# An antibody Fv against a colicin-like immunity protein

Target, a bacterial self-protective colicin-like immunity protein from Planctomycetia: MSQRLLKFAEDFLQRKTPVEDFVDAYADAWRTERDNNEILEDDPITSEKLSTFFCLVDLYKPDEDREDYEVDEAELRLRMQRVFDGELDEPNNR

Starting heavy and light variable domains: VH: EVKLEESGGGLVQPGGSMKLSCAASGFYFRFFAMDWVRQSPEKGLEWVAEIRAYFANYAIHYAESVKGRFTVSRDDSKSSVYLQMNSLRAEDTGIYYCSGLLLDYWGQGTLVTVSA VL: QVVLTQSPGIMSASPGEKVTITCSASSSVSKIYWFQQKPGTSPKLWIYSTSKLASGVPARFRGSGSGTSYSLTISRMEAEDAATYYCQQRPSYPGTFGGGTKLEIK

The site is largely helical. Target Trp30, Phe54 and Cys55 form a hydrophobic patch, flanked by basic Arg31 and Arg34, acidic Asp28, Glu48 and Asp58, and a loop bearing Tyr69. Numbering is sequential along each chain, and heavy or light marks the binder's residues. Every structure and binding outcome here is computed, not measured.

## The charged flanks

The first mutant is heavy Asp104Gln + light Tyr48Leu + light Ser55Asp. Predicted verdict: an impaired binder. No reliable pose emerges. Heavy Asp104 gives up the charge that pairs with target Arg31 and Arg34, light Tyr48 loses the ring lying against Arg31, and light 55 turns acidic beside target Asp35. Any of these could be responsible.

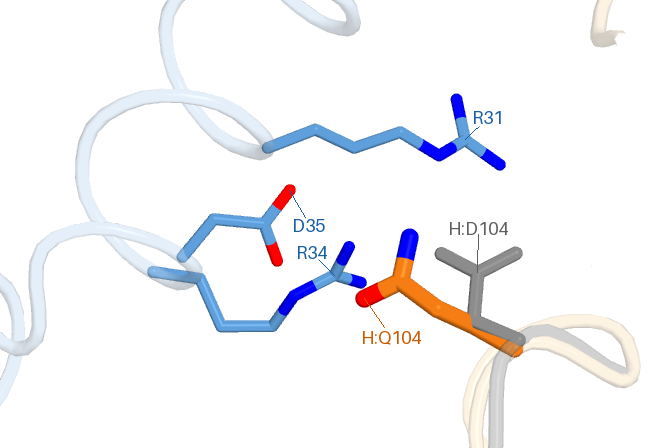
Heavy Asp104Gln laid onto the earlier pose near target Arg31, Arg34 and Asp35, with the old side chain gray, the new orange and the target's residues blue. Dashes in these pictures mark polar contacts in a single prediction; only those that persist from model to model count as bonds in the text.

Next comes heavy Ala56Tyr + Tyr58Phe + Tyr105Asp, whose predicted binding is on par with the starting design. Heavy 56 trades target Tyr69 for Leu59, while heavy 58 stays out of contact. Heavy Asp105 replaces hydrogen bonds to target Arg34 and Asp35 with a salt bridge to Arg34, but heavy Arg52 loses its bridge to target Asp58. Gains and losses may cancel.

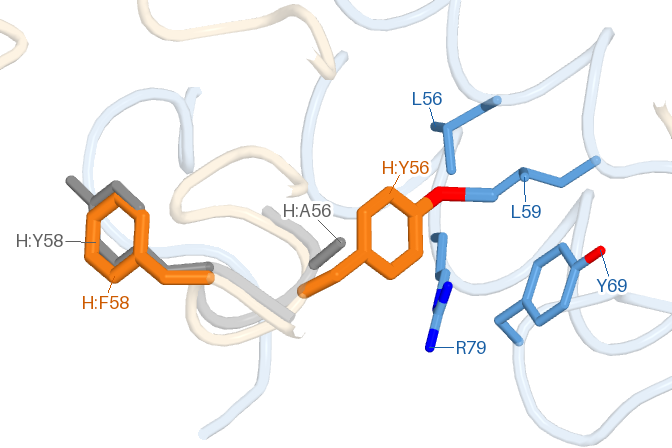
Heavy Ala56Tyr + Tyr58Phe, with the old binder laid onto the new pose, near target Leu56, Leu59, Tyr69 and Arg79.

For binding, heavy Arg30Lys + Arg52Tyr + Asp104Tyr is predicted to be harmful. The model cannot place this mutant with confidence. Lysine keeps the charge facing target Glu48, but the tyrosines cannot reproduce salt bridges to target Asp58, Arg31 and Arg34, a plausible cause.

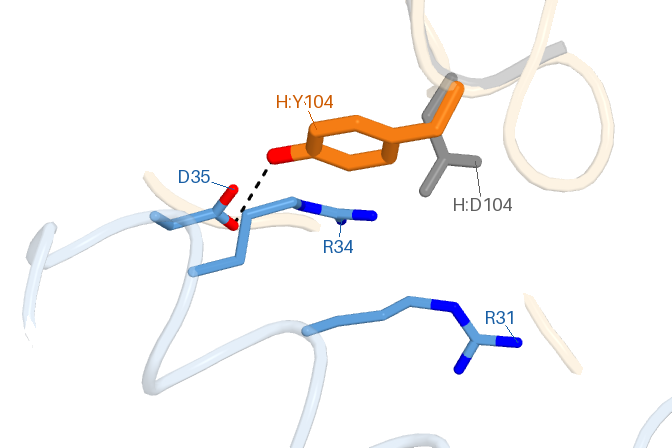
Heavy Asp104Tyr beside target Arg31, Arg34 and Asp35.

## The hydrophobic patch and its surroundings

With heavy Phe32Ile + Arg52Lys + Asn57Gly, the prediction is an equivalent binder. Heavy Ile32 lacks the ring's contacts with target Trp30, Phe54 and Cys55, and heavy Gly57 sheds only marginal ones. Heavy Lys52 keeps the bridge to target Asp58, suggesting that either positive side chain serves. New contacts from heavy Phe55 to target Val83 and Leu88 may compensate.

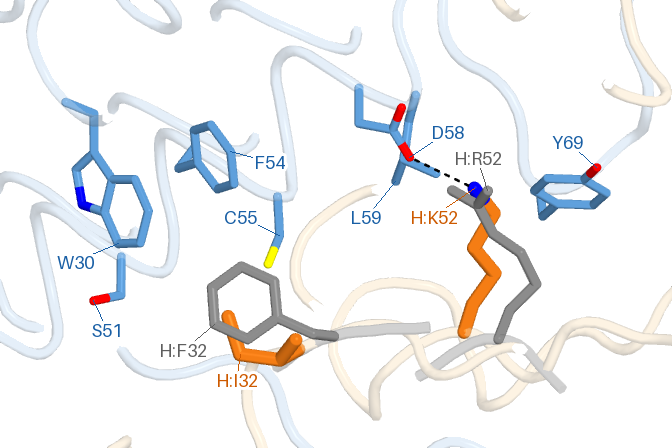
Heavy Arg52Lys and Phe32Ile among target Trp30, Phe54, Cys55, Asp58 and Tyr69.

Heavy Phe55Met, assessed alone, has computed binding level with the start. The flexible methionine retains target Thr52 and Cys55 and reaches Leu56 and Asp89, though the backbone hydrogen bond to Arg79 goes. An aromatic ring seems dispensable here.

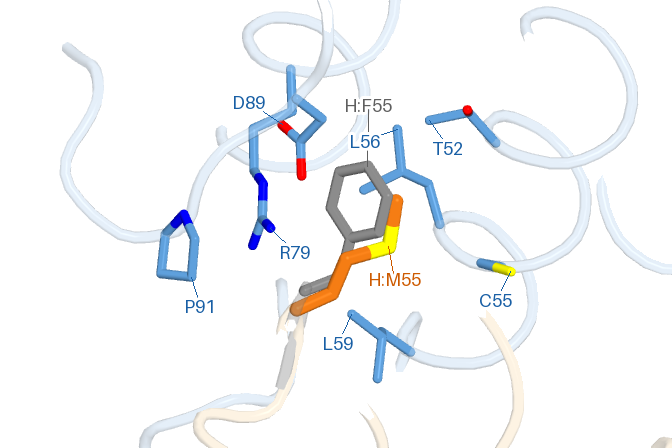
Heavy Phe55Met near target Thr52, Cys55, Leu56, Arg79 and Asp89.

Heavy Tyr54Glu + heavy Leu102Val + light Lys52His is predicted to be inconsequential. Heavy Glu54 only grazes target Pro91, where tyrosine rested, and light His52 forfeits the salt bridge to target Asp28. The smaller heavy Val102 still meets target Phe54 and Asp58 and adds a backbone hydrogen bond to Arg31.

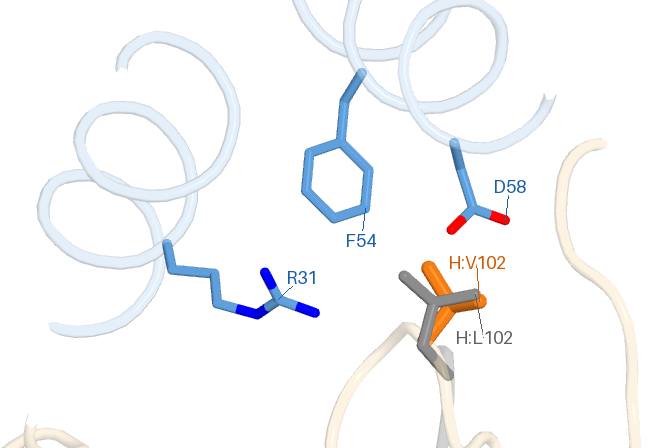
Heavy Leu102Val with target Arg31, Phe54 and Asp58.

## CDR-H2 and CDR-H3

For heavy Tyr54Ser + Ala56Ser + Asp104Thr, the predicted verdict is impaired binding. The pose becomes uncertain. The serines offer less nonpolar surface to target Pro91 and Tyr69, and threonine cannot balance target Arg31 and Arg34. Heavy Asp104 is again a suspect.

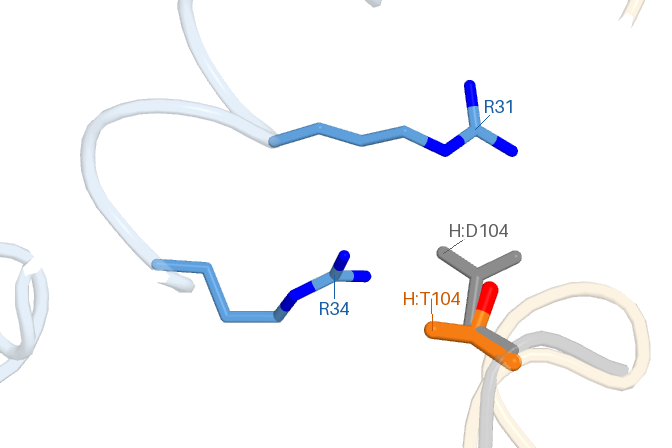
Heavy Asp104Thr laid onto the earlier pose beside target Arg31 and Arg34.

The heavy Asn57Gln + Leu101Phe + Tyr105Phe mutant is expected to bind about as well as the start. The longer heavy Gln57 settles against target Tyr69. Heavy Phe101 loses target Trp30 and Arg34, and heavy Phe105, lacking a hydroxyl, lets go of Arg34 and Asp35. A new backbone hydrogen bond from heavy Leu103 to Arg34 may offset this.

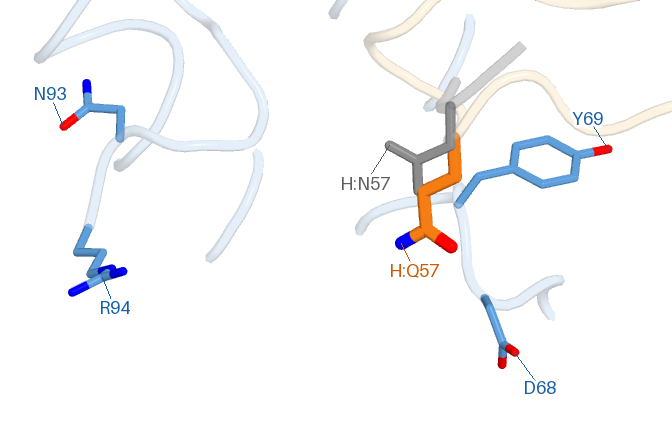
Heavy Asn57Gln near target Asp68, Tyr69, Asn93 and Arg94.

## CDR-H1 and CDR-L3

Heavy Tyr28Val + Phe31Tyr + Leu102Phe makes little difference to predicted binding. The short heavy Val28 leaves target Leu40, Ser47 and Glu48, while heavy Tyr31 keeps its contacts and adds a hydrogen bond to Glu48. Heavy Phe102 holds target Asp58 but loses Phe54. The contacts do not fully explain this tolerance.

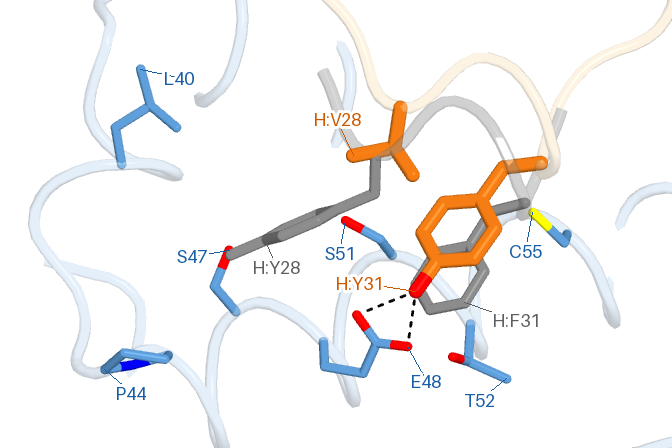
Heavy Phe31Tyr and Tyr28Val near target Leu40, Ser47, Glu48, Ser51 and Cys55.

The next mutant is light Gly95Pro. Predicted verdict: an impaired binder. No dependable pose is found, although the glycine has no lasting target contact. Proline restricts the backbone, so it may distort CDR-L3 or its fit against the heavy chain.

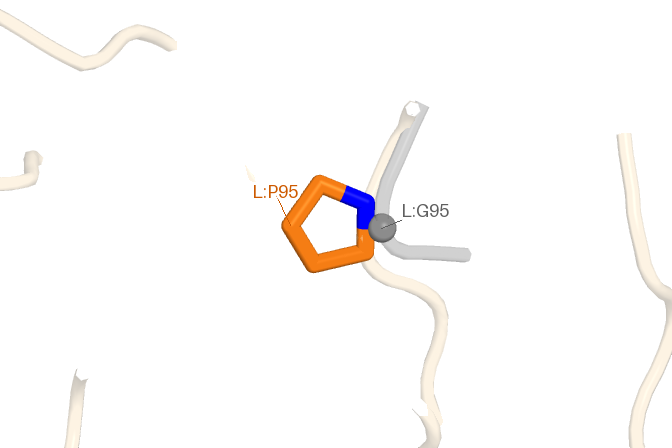
Light Gly95Pro, with no target residue close enough to be drawn.

Heavy Phe31Val + Arg52Leu + Asp104Gln has weaker computed binding than the start. Its placement is unresolved. Valine offers less surface to target Glu48, Ser51 and Cys55, while the other substitutions remove the charges facing target Asp58, Arg31 and Arg34.

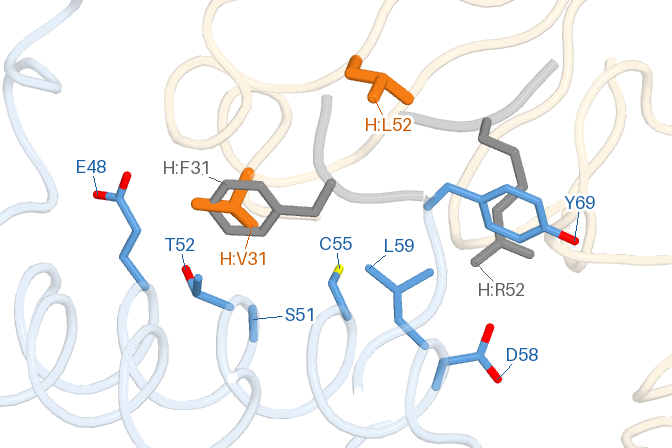
Heavy Phe31Val and Arg52Leu near target Glu48, Ser51, Cys55, Asp58 and Tyr69.

Heavy Gly26Leu + heavy Ala56Met + light Pro91Ala is predicted to harm binding. Again the pose is unreliable. Heavy Gly26 and light Pro91 only brush target Leu40 and Lys61, respectively, so altered loop shape is a possible cause. Bulk alone at heavy 56, beside target Tyr69, is a poor explanation, since tyrosine was accommodated there.

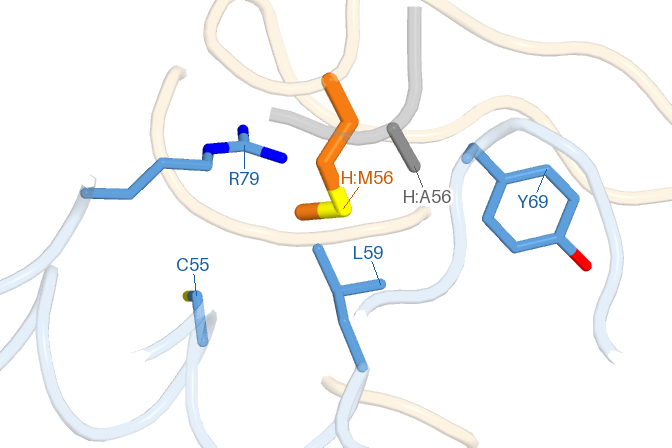
Heavy Ala56Met among target Cys55, Leu59, Tyr69 and Arg79.

## The acidic residues facing CDR-H1 and CDR-H2

For heavy Arg30Asp + Phe55Tyr + Asp104Glu, the model predicts an impaired binder. It finds no convincing pose. Heavy Asp30 would face like-charged target Glu48, and heavy Tyr55 brings a hydroxyl toward target Thr52 and Cys55. Heavy Glu104 keeps its charge but lengthens its reach. Their effects cannot be separated.

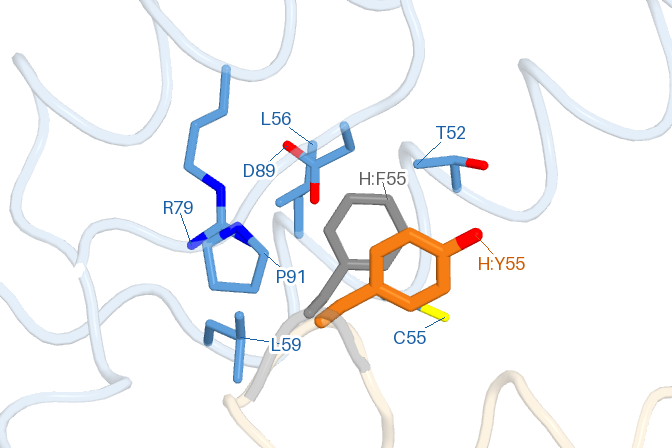
Heavy Phe55Tyr near target Thr52, Cys55, Leu56 and Arg79.

Heavy Tyr54Arg + heavy Asn57Arg + light Lys52Ile has stronger predicted binding than the start and becomes the best design so far. Heavy Arg54 leaves target Pro91 to skim Arg94, and heavy Arg57 just reaches target Asp68. Light Ile52 rests against target Asp28 without the old salt bridge. Heavy Tyr28 and Phe32 gain target Ser51, while heavy Phe31 loses Ser51 and Cys55. The arginines' contacts are faint, but their charge may suit the nearby acidic loops.

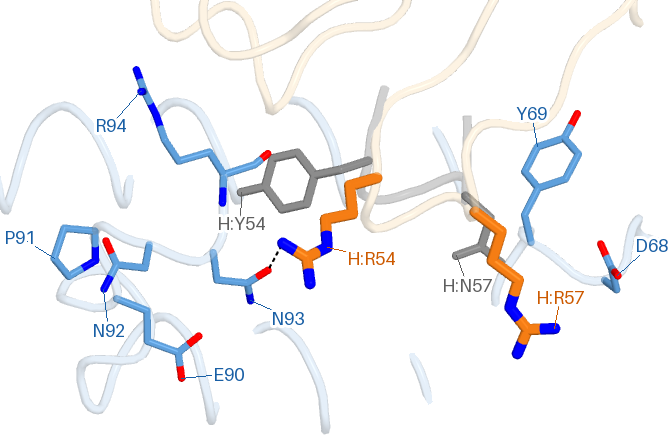
Heavy Tyr54Arg + Asn57Arg near target Asp68, Tyr69, Glu90, Pro91 and Arg94.

On this new background, heavy Arg30Met + Phe32His + Ala59Tyr is predicted to be harmful and is dropped. Heavy Met30 cannot pair with target Glu48, and the more polar heavy His32 keeps target Phe54 and Cys55 but loses Trp30 and Ser51. Heavy 59 still touches target Tyr69. The lost salt bridge may matter, since heavy Ile32 was tolerated with less contact.

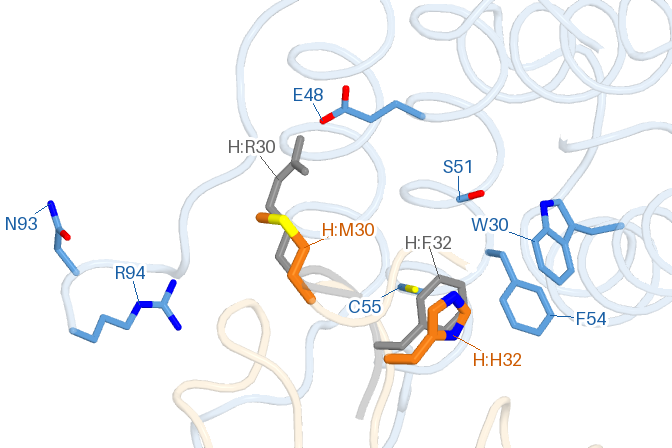
Heavy Phe32His and Arg30Met near target Trp30, Glu48, Ser51, Phe54 and Cys55.

## Along the helix from Ser47 to Leu59 of the target

The following mutant is heavy Tyr28Phe + heavy Phe55Met + light Tyr93Lys. Predicted verdict: an improved binder. All its substitutions are carried forward. Heavy Phe28 keeps target Ser47 and Glu48 but loses other contacts, including a hydrogen bond to the Pro44 backbone. Heavy Met55 exchanges target Leu59 for Asp89, retaining Cys55, Leu56 and the Arg79 hydrogen bond. Light Lys93 grazes target Tyr69 and Glu70, perhaps adding electrostatic attraction. Methionine alone was neutral earlier, and no substitution can take sole credit.

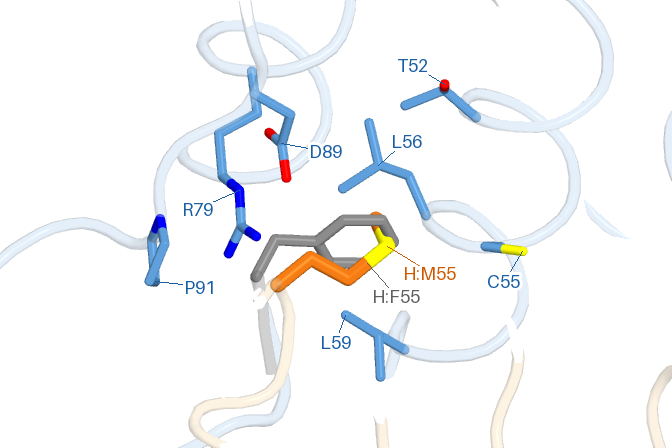
Heavy Phe55Met near target Cys55, Leu56, Leu59, Arg79 and Asp89.

Heavy Phe31Leu has stronger predicted binding than the best design so far and is kept. The phenylalanine touched only target Glu48 in that design, whereas leucine lies against Ser51 and Thr52. This substitution stands alone, and its branched side chain probably fits the helix surface better.

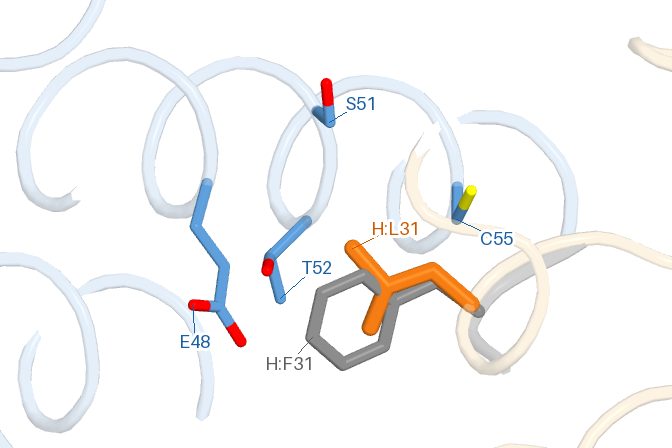
Heavy Phe31Leu beside target Glu48, Ser51, Thr52 and Cys55.

## What the target favors

That last mutant is the best overall, with a confident modelled interface and far better predicted binding than the start: VH: EVKLEESGGGLVQPGGSMKLSCAASGFFFRLFAMDWVRQSPEKGLEWVAEIRARMARYAIHYAESVKGRFTVSRDDSKSSVYLQMNSLRAEDTGIYYCSGLLLDYWGQGTLVTVSA VL: QVVLTQSPGIMSASPGEKVTITCSASSSVSKIYWFQQKPGTSPKLWIYSTSILASGVPARFRGSGSGTSYSLTISRMEAEDAATYYCQQRPSKPGTFGGGTKLEIK

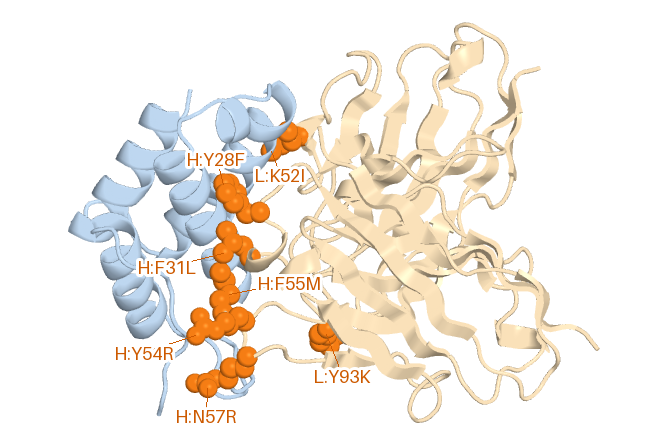
The final complex, with the target pale blue, the binder pale orange and side chains that differ from the start as orange spheres.

The predictions favor nonpolar side chains along the target's helices: leucine at heavy 31 against Ser51 and Thr52, phenylalanine at heavy 32 over Trp30 and Phe54, methionine or phenylalanine at heavy 55 by Cys55, and leucine or valine at heavy 102 against Phe54.

Around these, they favor complementary charge. Heavy Arg30 pairs with target Glu48, and arginine or lysine at heavy 52 with Asp58. In the final model, heavy Arg54 and Arg57 also bridge to target Glu90 and Asp68, and light Lys31 to Asp24. Heavy Asp104 answers target Arg31 and Arg34. Every mutant replacing it fares worse, even with glutamate, though it is never changed alone.

The predictions argue against removing the charges at heavy 30, 52 and 104, and against proline at light 95. The salt bridge from light 52 appears expendable, while residues that hardly meet the target may still matter for loop shape.